The surface that the nanobody covered on its target, a DUF6881 domain-containing protein from Actinomycetes, was built from strands bearing aromatic and aliphatic side chains, a short stretch of helix, and loops rich in proline and acidic residues. Variants of the 119-residue nanobody (VHH) were ranked against this surface, one change per round. Each was compared with the parent sequence, meaning the best design up to that point. All structures and effects on binding were computed rather than measured, and they may be mistaken.

Target sequence: MWHLRVAWLHEFADEPVEILSEVGADGYERRKVERFRDGRIGWADEKCEVGGTGLGEVPVPPLDEINAQQEFVATRIAGGEFERAWTQALSGQ

Starting nanobody sequence: QVQLQESGGGLVQAGGSLRLSCAASGFTSPSNLMGWYRQAPGKEREFVAVIDGVGWTWYADSVKGRFTISRDNAKNTVYLQMNSLKPEDTAVYYCAAARSEFSSGFDYWGQGTQVTVSS

Residues were numbered sequentially along each chain, without an antibody numbering scheme. Every change was made in the binder, whose three recognition loops are called CDR1, CDR2 and CDR3.

Round 1 introduced Trp56→Ser in CDR2, and the variant scored below the parent sequence. The tryptophan had rested against target Pro61, Pro62 and Glu65, whereas the serine variant could not be placed reliably on the target. Proline rings make good partners for a flat aromatic face, which a small hydroxyl side chain presumably could not replace. Trp56 was kept.

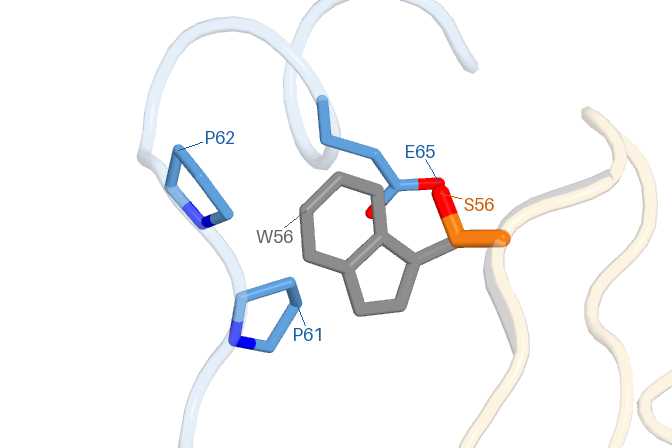
Trp56→Ser, overlaid on the parent pose beside target Pro61, Pro62 and Glu65, with the old side chain gray, the new one orange and target residues blue. In every panel, a dashed line is a polar contact in that particular model; the description keeps to bonds found in a majority of the models.

In round 2, Trp58→Phe in CDR2 made the modelled interaction stronger. The tryptophan had touched target Val58 and Pro61 and donated a hydrogen bond to the backbone of Pro59. Phenylalanine gave up that bond and lay against target Val58 and Pro59, while binder Glu101 gained a hydrogen bond to target Gln69. The smaller ring may have fitted this nonpolar loop more comfortably. The change was carried forward.

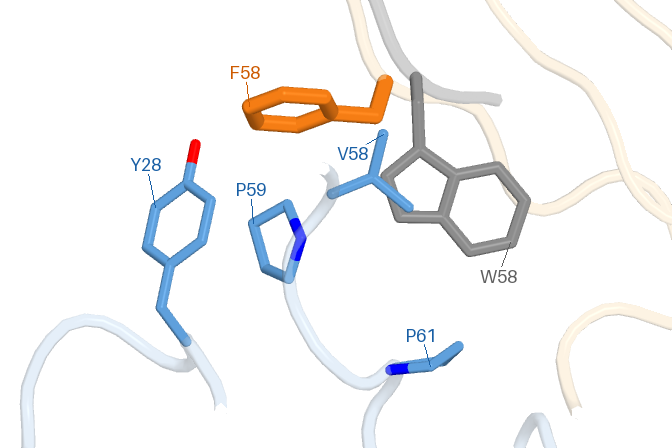
Trp58→Phe with target Tyr28, Val58, Pro59 and Pro61.

Round 3 tested Arg99→Pro in CDR3, a change expected to hurt binding. Arginine had lain along target Trp8, Phe12 and Glu15 and formed salt bridges with Asp14 and Glu15. Proline retained only the contact with Trp8. Binder Ser103 also lost its hydrogen bond to target Glu15, and binder Ser31 its packing against target Glu71. Removing a positive charge from beside an acidic loop was a likely cost, and Arg99 stayed.

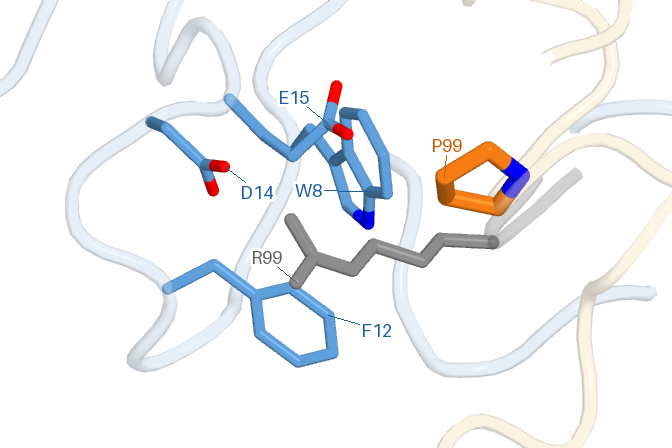
Arg99→Pro with target Trp8, Phe12, Asp14 and Glu15.

With Ser31→Gly in CDR1, round 4 scored about level with the parent sequence. Serine had touched and hydrogen-bonded to target Glu71, while glycine only grazed Gln69 and Glu71. Elsewhere, binder Val50 came into contact with target Val58. The hydrogen bond apparently contributed little, as often happens when water can satisfy both partners. The change was not adopted.

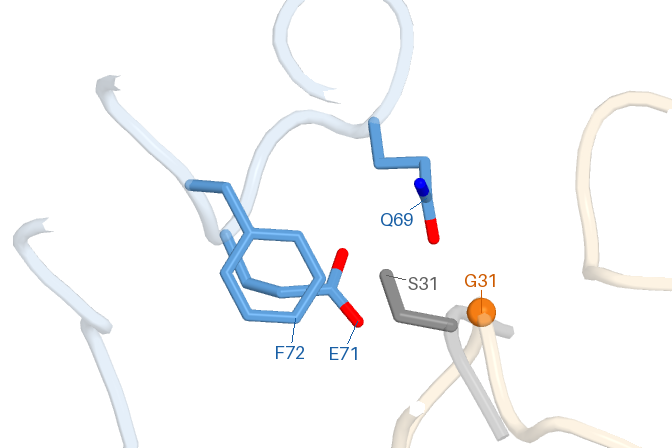
Ser31→Gly near target Gln69, Glu71 and Phe72.

Arg99→Lys, in round 5, left the modelled interaction essentially unchanged. Lysine reproduced the packing against target Trp8, Phe12 and Glu15 and the salt bridges to Asp14 and Glu15. Binder Val50 reached target Val58, but the packing of binder Ser31 and Phe102 against target Glu71 and Ile19, respectively, was lost, as was the hydrogen bond from binder Ser103 to target Glu15. Either long, positively charged side chain seemed to serve, and arginine was retained.

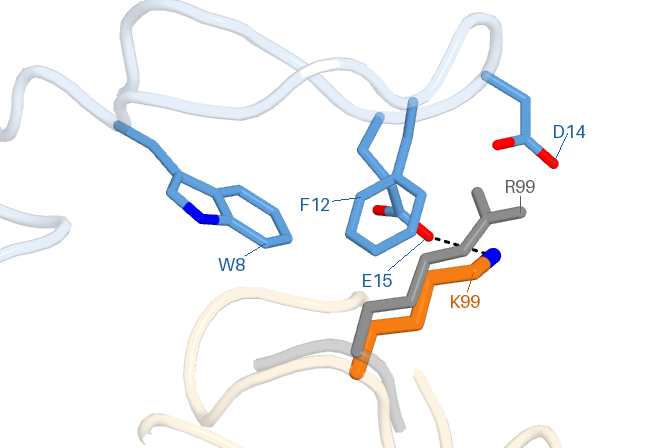
Arg99→Lys beside target Trp8, Phe12, Asp14 and Glu15.

Round 6 brought Phe58→His, which was expected neither to help nor to hurt. Histidine kept the contact with target Pro59 and exchanged that with Val58 for a hydrogen bond to Tyr28. Binder Val50, Trp56 and Ser104 gained contacts with target Val58, Pro59 and Gly54, respectively. A compact ring thus appeared acceptable here even when polar, but the added contacts brought no advantage and Phe58 remained.

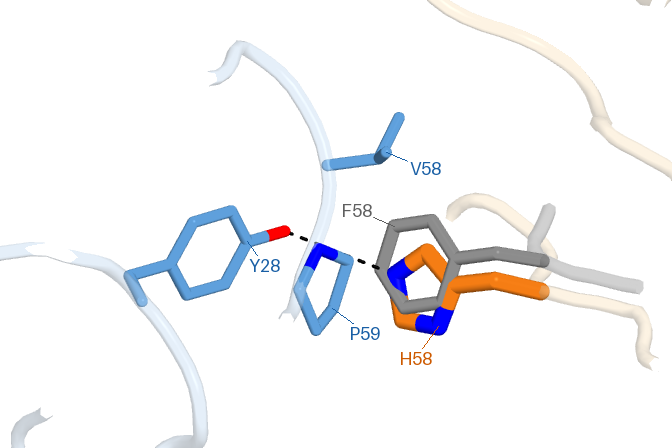
Phe58→His with target Tyr28, Val58 and Pro59.

In round 7, Trp56→Tyr scored far below the parent sequence and was discarded. Tryptophan had contacted target Pro61 and Glu65, and tyrosine touched both as well as Pro62, so the contacts did not explain the drop. The broader indole ring may have covered this patch in a way that a phenol could not.

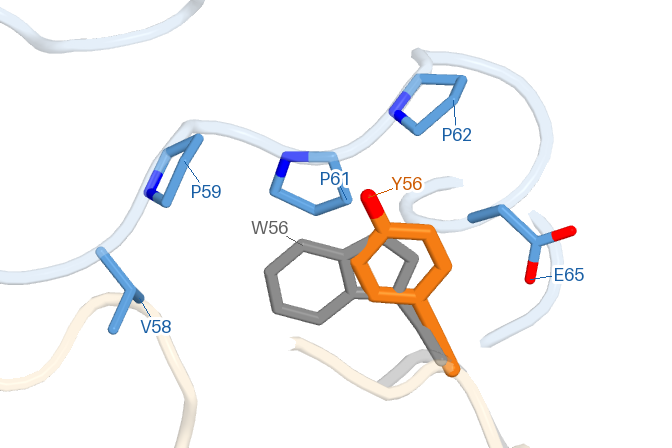
Trp56→Tyr with target Val58, Pro59, Pro61, Pro62 and Glu65.

Arg99→Asn followed in round 8, and the modelled interaction became weaker. The nanobody adopted a different pose, in which asparagine had no consistent partner on the target. Short and neutral, it probably could neither extend along target Trp8 and Phe12 nor replace the salt bridges to Asp14 and Glu15, a reading consistent with the proline and lysine variants. The parent sequence stood.

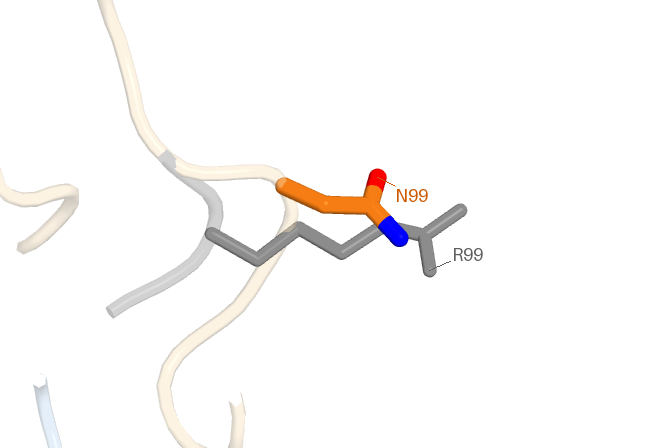
Arg99→Asn, with the parent binder overlaid on the variant's pose and no target residue near enough to be drawn.

Round 9 introduced Ser103→Lys in CDR3, which scored above the parent sequence. Where serine had offered a hydrogen bond to target Glu15, lysine lay against that glutamate and formed a salt bridge with it. The backbone of binder Phe102 also gained a hydrogen bond to target Lys32, and binder Val50 and Ser104 met target Val58 and Gly54. Additional positive charge plausibly suited the acidic loop. Lys103 joined Phe58 in the parent sequence.

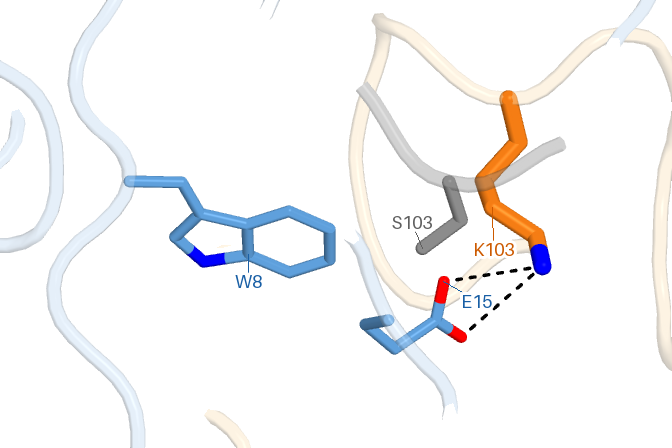
Ser103→Lys beside target Trp8 and Glu15.

The change in round 10, Phe102→Trp in CDR3, was expected to hurt binding. Phenylalanine had sat among target Val6, Ile19, Ile66 and Phe72, a hydrophobic pocket formed by strands and helix. Tryptophan preserved these contacts and the backbone hydrogen bond to target Lys32, and also reached Val60. No lost contact accounted for the result, although the larger ring may have crowded the pocket. Phe102 was kept.

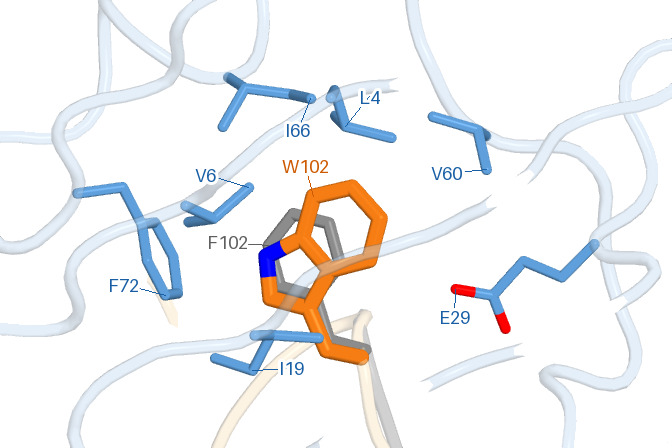
Phe102→Trp among target Leu4, Val6, Ile19, Glu29, Val60, Ile66 and Phe72.

In round 11, Phe58→Asn made the modelled interaction much weaker and was rejected. In this parent the phenyl ring had rested on target Pro59, whereas no dependable arrangement of the complex emerged with asparagine. Since tryptophan, phenylalanine and histidine had all been accommodated, the position seemed to need an aromatic ring.

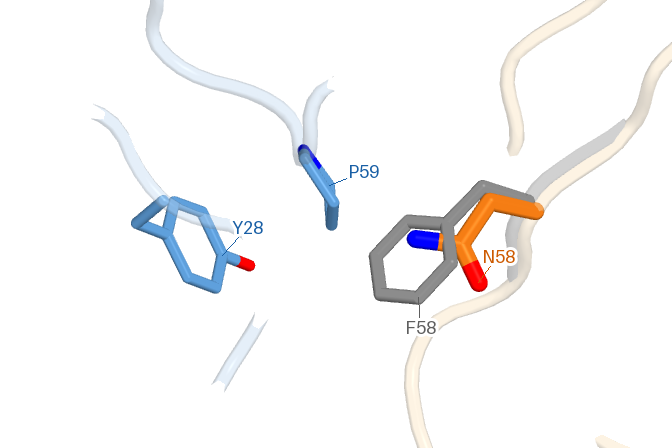
Phe58→Asn, overlaid on the parent pose near target Tyr28 and Pro59.

Round 12 applied Trp56→Tyr to the parent sequence containing Lys103, and the variant scored below it. As before, tyrosine kept the contacts with target Pro61 and Glu65 and added Pro62, leaving no evident cause for the decline. Tryptophan was retained.

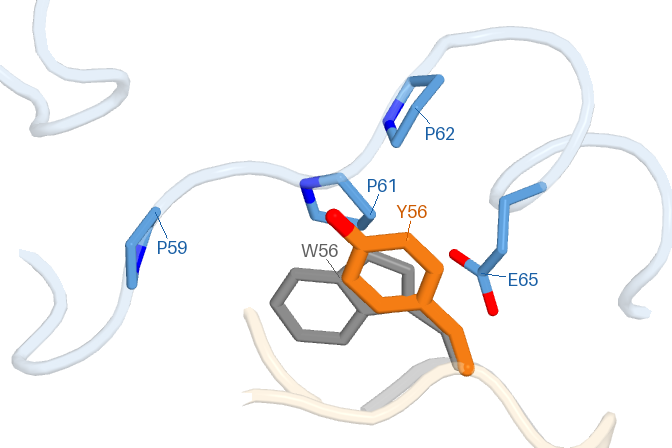
Trp56→Tyr beside target Pro59, Pro61, Pro62 and Glu65.

Pro30→Arg in CDR1, tested in round 13, was expected to hurt binding severely. Proline had only brushed target Glu71, yet the arginine variant had no trustworthy placement on the target. So slight a contact could hardly explain the effect. Proline may instead have held CDR1 in shape, or the bulky arginine may have lacked room. Pro30 stayed.

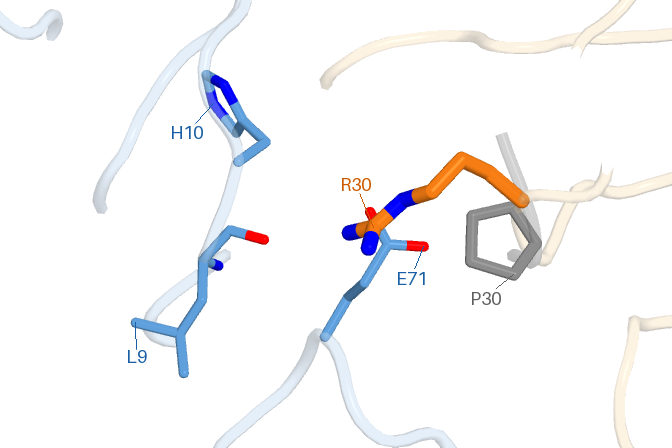
Pro30→Arg, overlaid on the parent pose near target Leu9, His10 and Glu71.

In round 14, Asp52→Thr in CDR2 made the modelled interaction stronger. Aspartate had made marginal contact with target Gln69 and threonine had no persistent partner, so direct contacts did not explain the gain. In the starting design, however, Asp52 had lain near target Glu65, and removing a negative charge may have eased repulsion from this acidic surface. Thr52 entered the parent sequence.

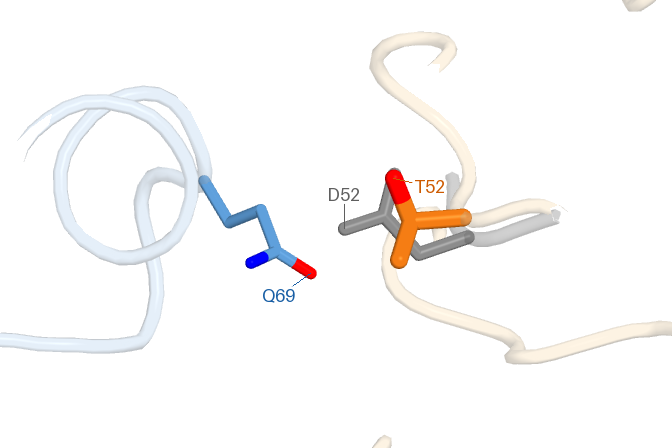
Asp52→Thr with target Gln69.

Round 15 tested Trp56→Tyr alongside Thr52, and it scored far below the parent sequence. Both rings contacted target Pro61, Pro62 and Glu65, which suggested that how a ring covered these residues mattered more than whether it reached them. The change was set aside.

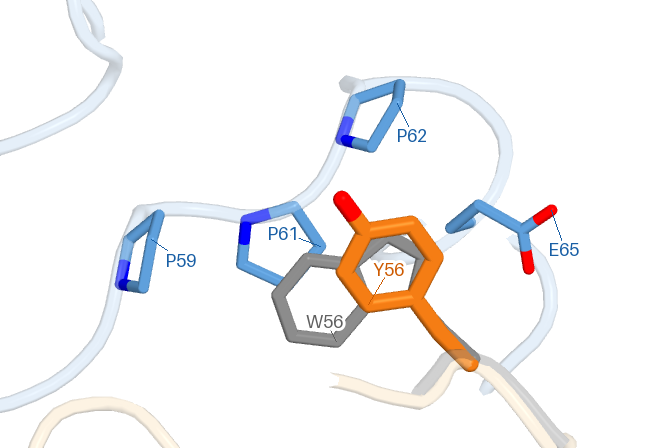
Trp56→Tyr with target Pro59, Pro61, Pro62 and Glu65.

In round 16, Ser31→Gly made no appreciable difference to the modelled interaction. Glycine again gave up the hydrogen bond and packing with target Glu71 for glancing contact with Gln69 and Glu71. As in round 4, the serine side chain appeared dispensable, but the parent sequence was left as it was.

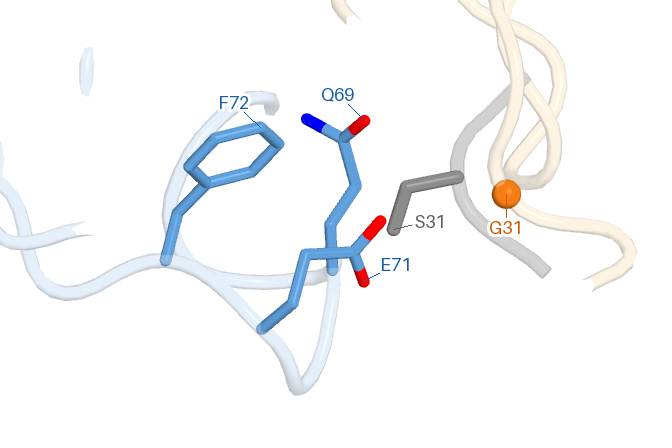
Ser31→Gly beside target Gln69, Glu71 and Phe72.

The best design overall was that of round 14, which combined Asp52→Thr, Trp58→Phe and Ser103→Lys. It scored far above the starting design, and its interface was predicted with confidence.

Final nanobody sequence: QVQLQESGGGLVQAGGSLRLSCAASGFTSPSNLMGWYRQAPGKEREFVAVITGVGWTFYADSVKGRFTISRDNAKNTVYLQMNSLKPEDTAVYYCAAARSEFKSGFDYWGQGTQVTVSS

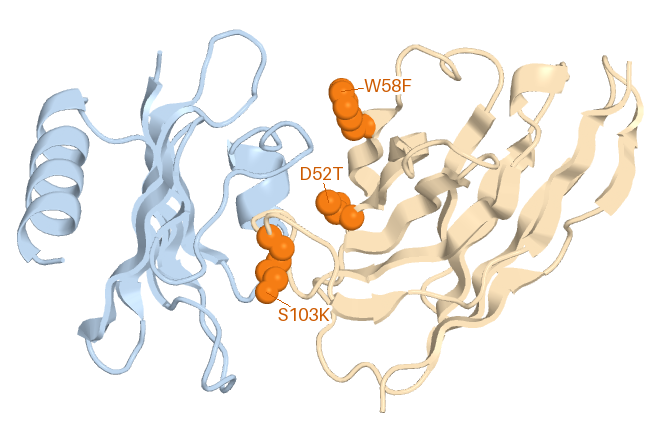
The whole final complex, with the target pale blue, the binder pale orange and the side chains that differ from the start as orange spheres.

Taken together, the predictions favored a binder that met the target's acidic loop with positive charge and its nonpolar patches with rings of suitable size. In CDR3, this meant arginine or lysine at position 99, lying along target Trp8 and Phe12 and pairing with Asp14 and Glu15, and lysine at 103 as another partner for Glu15. Phenylalanine was preferred at binder position 102, in the pocket lined by target Val6, Ile19, Ile66 and Phe72. In CDR2, the predictions favored tryptophan at 56 over target Pro61, Pro62 and Glu65, a compact phenylalanine or histidine ring at 58 against target Pro59, and neutral threonine over aspartate at binder position 52. In CDR1, position 31 accepted serine or glycine, while proline was preferred at 30. The binder substitutions to avoid, by these predictions, were arginine at 30, serine or even tyrosine at 56, asparagine at 58, short uncharged residues at 99 and the larger tryptophan ring at 102.